A phenylalanine on one of the target's helices is the most distinctive residue of this site, an aromatic ring set among small aliphatic side chains and acidic groups. The target is a response regulator from Pseudoroseomonas, or possibly one domain of it, and the binder is a 69-residue minibinder. All structures and binding effects here are computed, not measured, and may be mistaken.

Target sequence: MDDTAGPGPPHPCPRTPPAMPTAGSHVVIVDDDPDVCDALRFLLEADGRAARGYASAPEFLRAAPGEDIACLVLDYRLPDRNGLDLARQARALGIAAPILLIAGSPDPGLQQRAERLGIRHVLAKPLADDTLLQAIRDSLGPQDSGQPPTVS

Starting binder: RRRRENFSEEVRRIFREILRELREEFREESRDGGSDEFRREIARMIINLFRLFSRIAEEEERREERERQ

Predicted complex (target, then binder):
Amino acid sequence: MDDTAGPGPPHPCPRTPPAMPTAGSHVVIVDDDPDVCDALRFLLEADGRAARGYASAPEFLRAAPGEDIACLVLDYRLPDRNGLDLARQARALGIAAPILLIAGSPDPGLQQRAERLGIRHVLAKPLADDTLLQAIRDSLGPQDSGQPPTVS
Amino acid sequence: RRRRENFSEEVRRIFREILRELREEFREESRDGGSDEFRREIARMIINLFRLFSRIAEEEERREERERQ
């Protein structure tokens, strides 16, 4: 009688791991084109964000347990696996960070499969202007504190 | 598929050189307390450069396909 009650979302838990990345959190990019990695790292740096790039899935997977990942940006076509397989492997390693997928010619089935893994952003190459930065910002939440002071 | 790689390699080299120069300017202005306006301008330049590079690469592939016909 107890199992069908399932997924009522309760009040938010008061314990929150750092909801706002401060120092040490990186946007991680995995793309086998080193020029793309370098351009995206610089773009994020200019936007005030720390970023790190890996040119191969094996290098990323080896480093991943020691990385403090704020957001993971994966190319769909990698030489040895597709980006969905890499996302699954990152989840198996315990990475809970938001994942964005970049694909050159995504088919309709790709979007559905990405959504089943909780990937809400599948972006087309060449990357549109603000689309990547906006997707990263949406995944990380706002960094500026325009809130007025409360109480007293 | 044959030998038009020299154009693509030259375009990629120019892309890298422009990025390097922008990064040097970014570092110099950041040392002088660069403004948010400057940072947005640099980001806009990087995005535009990225789009131009991608469009040129696609146009070269289309040109090669037409020469095959």
């Amino acid at each position: 009688m107890d199992d069908t009650a399932g997924p009522g979302p309760p009040h938010p838990c008061p314990r929150t791991p750092p909801a706002m990345p401060t120092a040490g959190s990186h946007v991680v990019i995995v793309d086998d084109d080193p020029d793309v990695c370098d351009a995206l790292r610089f773009l994020l740096e200019a936007d005030g964000r720390a970023a790190r790039g890996y040119a191969s899935a094996p290098e990323f997977l080896r480093a991943a347990p020691g990385e403090d990942i704020a957001c993971l940006v994966l190319d769909y076509r990698l030489p040895d696996r597709n980006g969905l397989d890499l996302a699954r492997q990152a989840r198996a390693l315990g990475i809970a960070a938001p994942i964005l997928l970049i694909a050159g010619s995504p088919d309709p089935g790709l979007q559905q499969r990405a959504e089943r893994l909780g990937i809400r952003h599948v972006l087309a190459k060449p990357l549109a202007d603000d689309t990547l930065l906006q997707a990263i910002r949406d995944s990380l939440g706002p960094q500026d504190s325009g809130q007025p002071p409360t109480v007293s | 598929r044959r030998r038009r790689e020299n154009f693509s390699e030259e375009v990629r080299r120019i892309f890298r050189e422009i990025l390097r120069e922008l990064r040097e300017e970014f570092r110099e202005e950041s040392r002088d307390g660069g403004s948010d306006e400057f940072r947005r301008e640099i980001a806009r330049m990087i995005i535009n450069l990225f789009r131009l590079f991608s469009r040129i690469a696609e146009e070269e592939e289309r040109r090669e396909e037409r020469e095959r016909q």

The phenylalanine is target F42. The binder's first helix lies along it and the acidic target residues D35, D38 and E45, while the second reaches target V36, L40, L43 and the loop around P126. Each variant is made from, and compared with, the best design so far, called the incumbent. All replacements are in the binder.

## Variant 1: R23I and I42V

Binder R23 forms salt bridges with target D38 and E45 and rests on F42, while binder I42 touches target F42 and A46. Replacing both is predicted to diminish binding greatly. No reliable bound structure emerges. Lost charge pairing and thinner cover for the ring are both plausible causes.

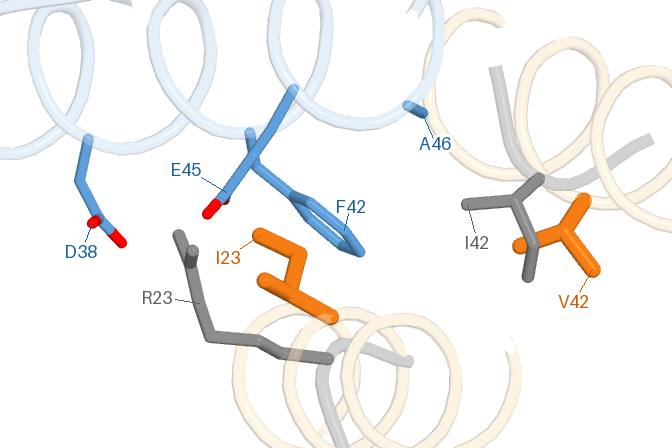
R23I and I42V, overlaid on the earlier pose near target D38, F42, E45 and A46, with old side chains gray, new ones orange and target residues blue. Throughout, dashed lines are the polar contacts of just the one model drawn; the text goes by what most predictions agree on, which may be fewer bonds.

## Variant 2: R16D and R23Q

Binder R16 pairs with target D35, and R23 with D38 and E45. This variant ranks far worse, and its placement is uncertain. Together the replacements remove positive charge and add negative charge opposite an acidic surface, which probably repels it.

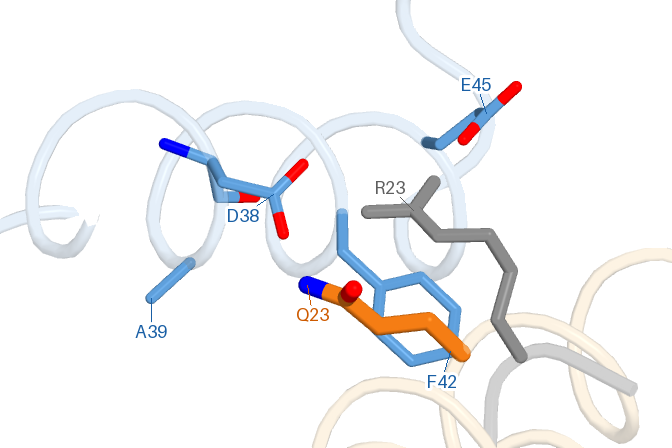
R23Q, overlaid on the earlier pose beside target D38, A39, F42 and E45.

## Variant 3: F26R and I47P

Binder F26 lies against target F42, E45 and A46, and I47 against L43 and D129. Computed binding falls sharply, leaving no dependable pose. Arginine is a poor substitute for a nonpolar ring, and proline tends to break helices, so either could be responsible.

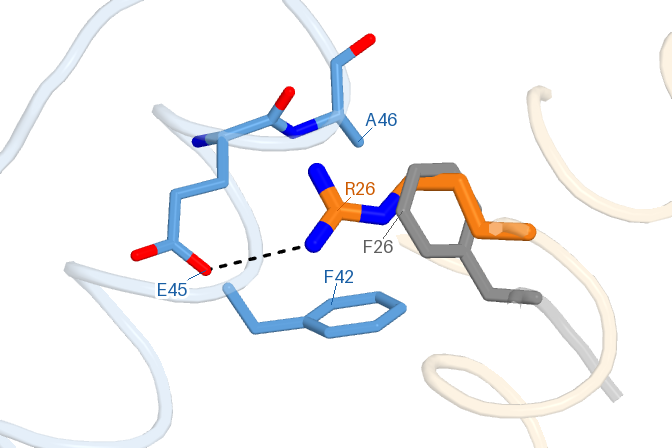
F26R beside target F42, E45 and A46.

## Variant 4: R16E and L22A

Binder R16 holds target D35 by a salt bridge, and L22 touches F42. The pair is predicted to be strongly deleterious. The binder cannot be placed with confidence, perhaps because glutamate repels D35, because alanine falls short of the ring, or both.

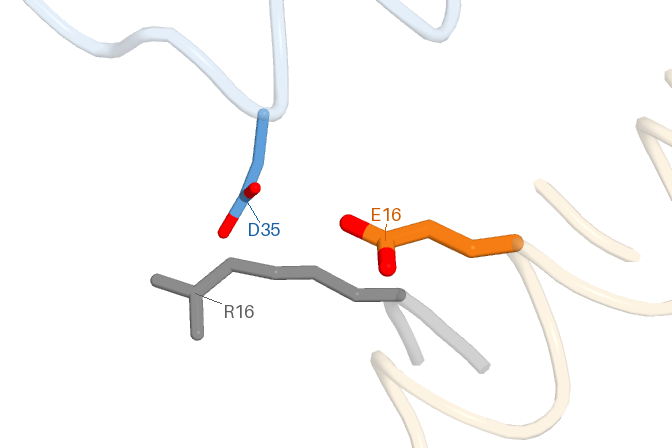
R16E opposite target D35.

## Variant 5: R27Y

Binder R27 has no lasting contact with the target. Tyrosine here ranks worse, and the pose becomes uncertain. The contacts do not explain this, though losing a positive charge near an acidic surface may matter.

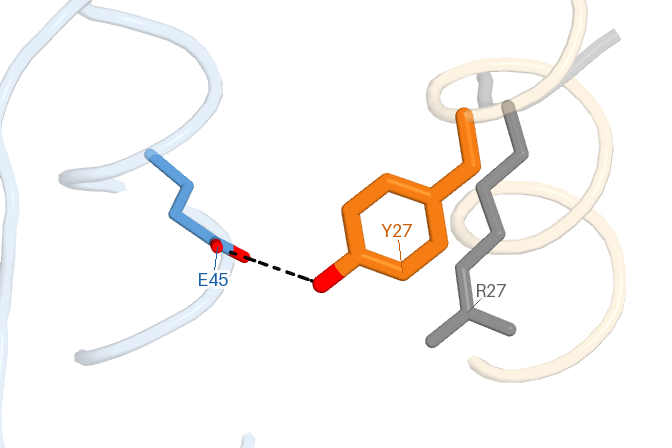
R27Y near target E45.

## Variant 6: L22A and R39K

Binder L22 leans on target F42, while binder R39 only grazes target A46. Computed binding drops steeply, with no trustworthy complex. Since lysine keeps the charge at a marginal contact, the shortened leucine is the likelier cause, but it is not tested alone.

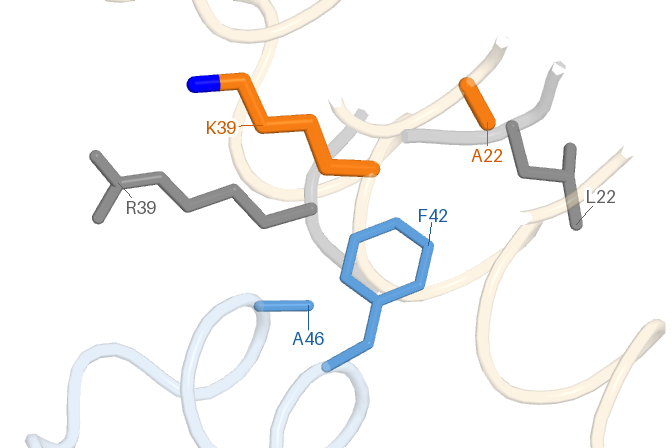
L22A and R39K, overlaid on the earlier pose near target F42 and A46.

## Variant 7: R16P

Binder R16 both lies against target D35 and pairs with its charge. Proline is predicted to diminish binding severely, and no clear pose remains. It cannot form the salt bridge and probably distorts the helix as well.

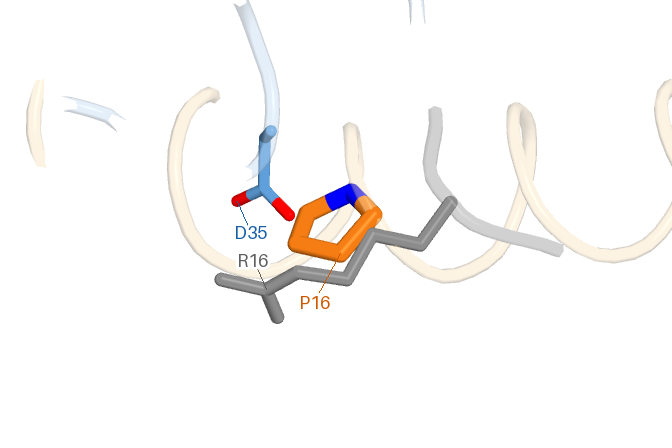
R16P opposite target D35.

## Variant 8: F15H

Binder F15 covers target D35 and A39. The histidine variant ranks far worse and finds no settled position on the target. A smaller, more polar ring presumably gives less of the hydrophobic packing this spot needs.

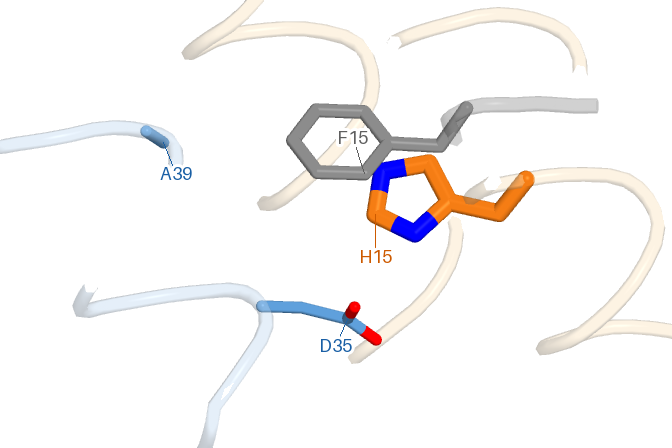
F15H beside target D35 and A39.

## Variant 9: L22M and F50W

Binder L22 touches target F42, and F50 sits on V36 and L40. The replacements are predicted to be neutral together, so the starting design remains the incumbent. Methionine still meets F42, tryptophan additionally reaches target L127, and binder I46 gains target A39. Both positions seem to tolerate other large nonpolar groups, but added contact need not bring added benefit.

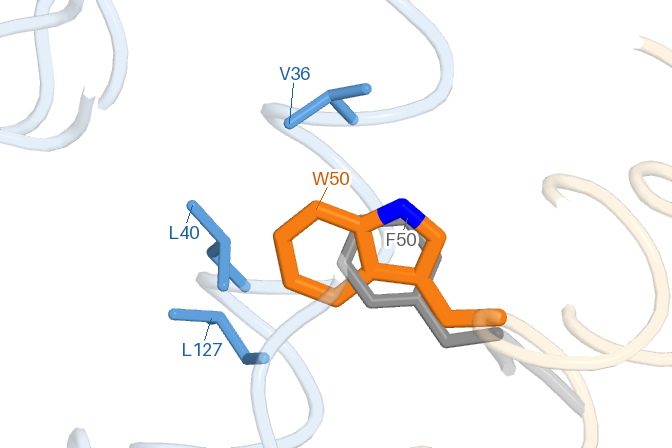
F50W among target V36, L40 and L127.

## Variant 10: F50L

Binder F50, resting on target V36 and L40, now changes alone. Computed binding goes up greatly, and this variant becomes the incumbent. Leucine keeps those partners and adds target A39, which binder I46 also reaches. A compact aliphatic side chain probably fits between these residues better than either aromatic ring.

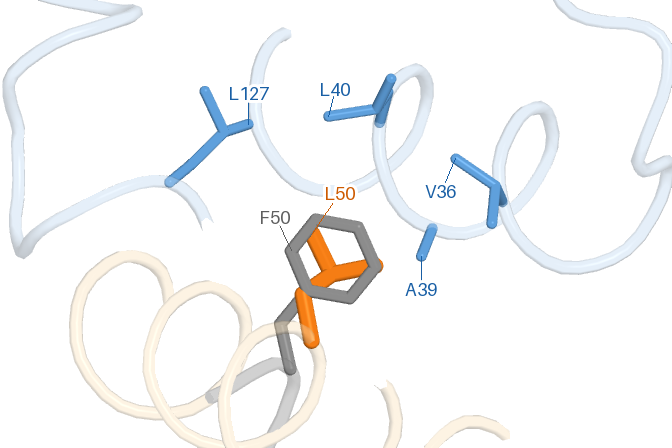
F50L among target V36, A39, L40 and L127.

## Variant 11: R51A and S54M

In the incumbent, binder R51 runs along target P126, L127 and A128 and pairs with D129, while S54 just brushes P126. The variant ranks better, and both replacements are carried forward. Alanine gives up the salt bridge and hardly meets the loop, and binder I46 loses target A39, but methionine spreads over target K125, P126 and L127. Its nonpolar packing may outweigh those losses, although neither replacement is isolated.

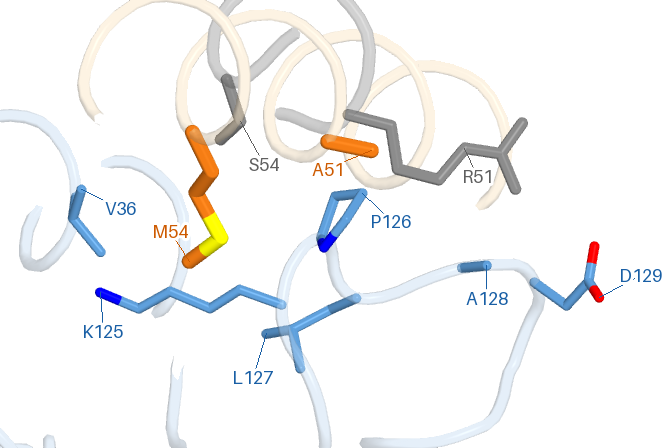
R51A and S54M beside target V36 and the loop from K125 to D129.

## Variant 12: L22V and R23W

Binder L22 and R23 both touch target F42, and R23 pairs with D38. The combination is predicted to be highly deleterious. Valine loses steady contact, while tryptophan meets target F42 and E45 without a salt bridge. Binder F26 and I42 also leave F42, and M54 leaves target L127, suggesting a wider loosening of the interface.

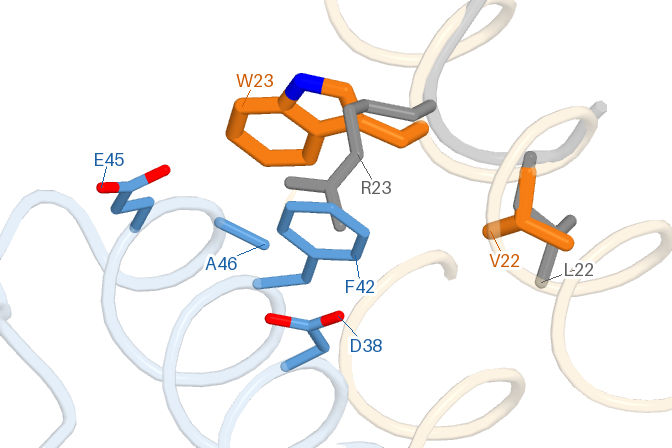
L22V and R23W near target D38, F42, E45 and A46.

## Variant 13: R12K and R39I

Binder R12 bridges target D33 and D35, and binder R39 lightly touches target A46. The variant ranks far worse and has no reliable pose. Lysine may span neighbouring carboxylates less well than arginine's broad guanidinium group, but the charge lost at position 39 could also be responsible.

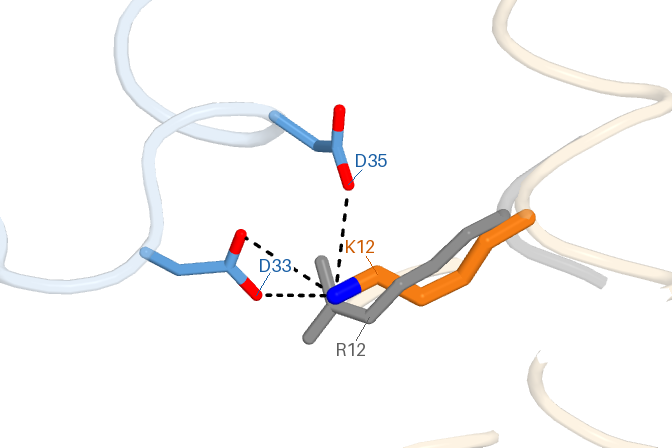
R12K opposite target D33 and D35.

## Variant 14: R23A and E58D

Binder R23 engages target D38 and F42, while E58 skims G104 and K125. Computed binding goes down sharply. Alanine still touches F42 but cannot pair with D38, aspartate loses steady contact, and binder L22 and I42 come off the ring. The arginine may help hold its neighbours in place, though E58D could contribute.

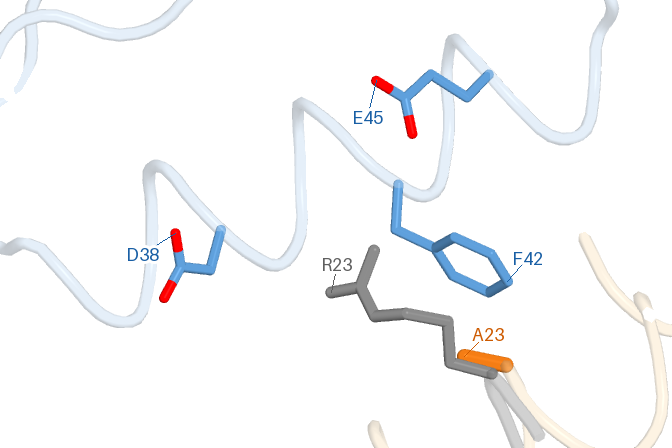
R23A near target D38, F42 and E45.

## Variant 15: L19I and F53I

Binder L19 contacts target A39 and F42, and F53 contacts D35 and V36. The pair is predicted to boost binding, giving a new incumbent. I19 retains only F42, while I53 keeps the old partners. Binder L50 shifts from target V36 to L127, M54 gains V36, and A51 settles on A128. Removing a bulky ring may let the second helix seat better.

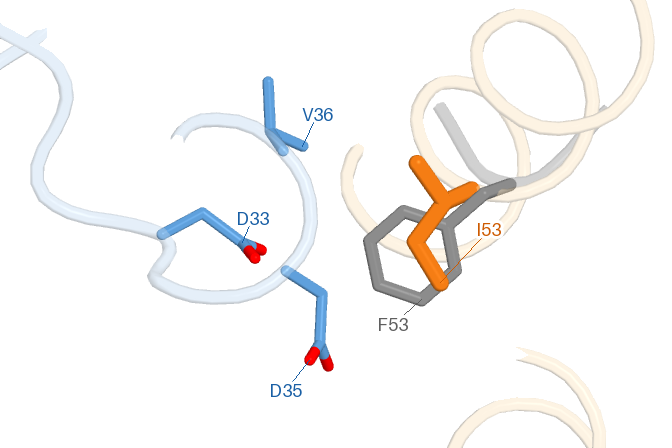
F53I beside target D33, D35 and V36.

## Variant 16: I19L and L22I

Binder I19 and L22 each rest on target F42. The variant ranks about level with the incumbent, which stays. Both new residues touch F42, L19 also reaches target D38 and A39, and binder R23 is no longer close to the like charge of target R41. These isomers appear roughly interchangeable, at least in combination.

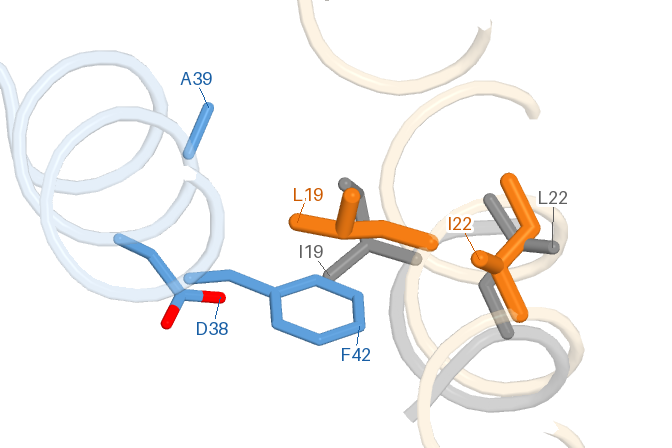
I19L and L22I near target D38, A39 and F42.

## Variant 17: R23K and R39I

Binder R23 pairs with target D38 and lies on F42, while binder R39 is at the fringe of target A46 and G48. Predicted binding diminishes greatly. Lysine keeps both interactions and isoleucine reaches F42, but the binder adopts a different pose. Preserving the salt bridge is apparently not enough, and R39I, present in another poor variant, may be at fault.

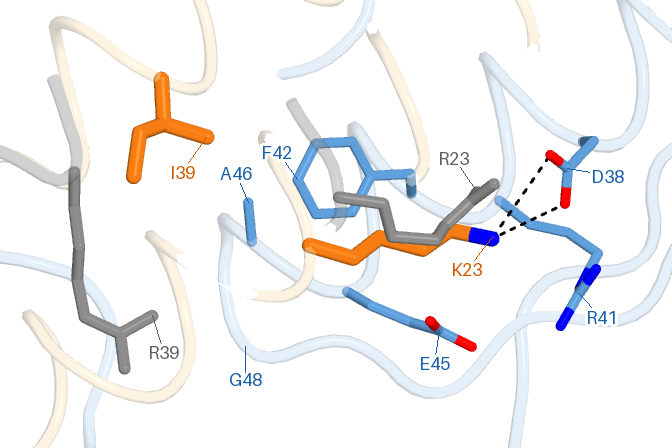
R23K and R39I near target D38, R41, F42, E45 and A46.

## Variant 18: I53F

Binder I53, lying on target D35 and V36, reverts to phenylalanine. The variant ranks worse. The ring keeps those partners and binder L50 regains target V36, but I19 loses target F42 and I47 loses A128 and D130. This isolates an advantage for isoleucine, probably because the ring displaces packing elsewhere.

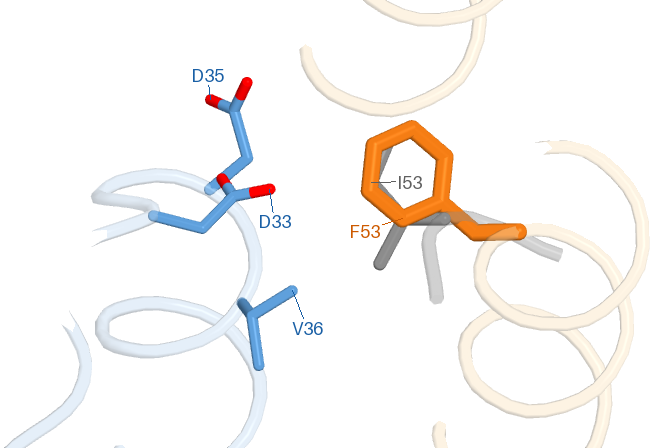
I53F beside target D33, D35 and V36.

## What the target wants

The best design overall is variant 15, which carries L19I, F50L, R51A, F53I and S54M. It ranks far better than the start, and its interface is predicted with confidence.

Final binder: RRRRENFSEEVRRIFREIIRELREEFREESRDGGSDEFRREIARMIINLLALIMRIAEEEERREERERQ

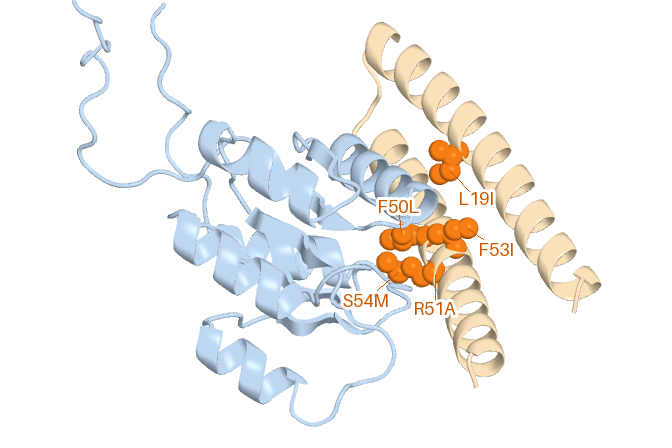
The final complex, with the target pale blue, the binder pale orange and side chains that differ from the start as orange spheres.

The predictions favor keeping binder R12, R16 and R23 opposite target D33, D35 and D38, although most of that evidence comes from paired replacements. They favor phenylalanine at binder 15, and sizeable nonpolar side chains at 19, 22, 26 and 46 around target F42, with I47 beside L43.

On the second helix, they prefer aliphatic residues to aromatic ones: leucine at binder 50 against target A39, L40 and L127, and isoleucine at 53 against D35 and V36. Alanine at 51 and methionine at 54 together suit the target's P126 loop.

The changes to avoid, by these predictions, are acidic groups facing target D35, proline within the helices, histidine at binder 15, and shortened side chains beside target F42. Even the peripheral binder R27 and R39 are safer left alone.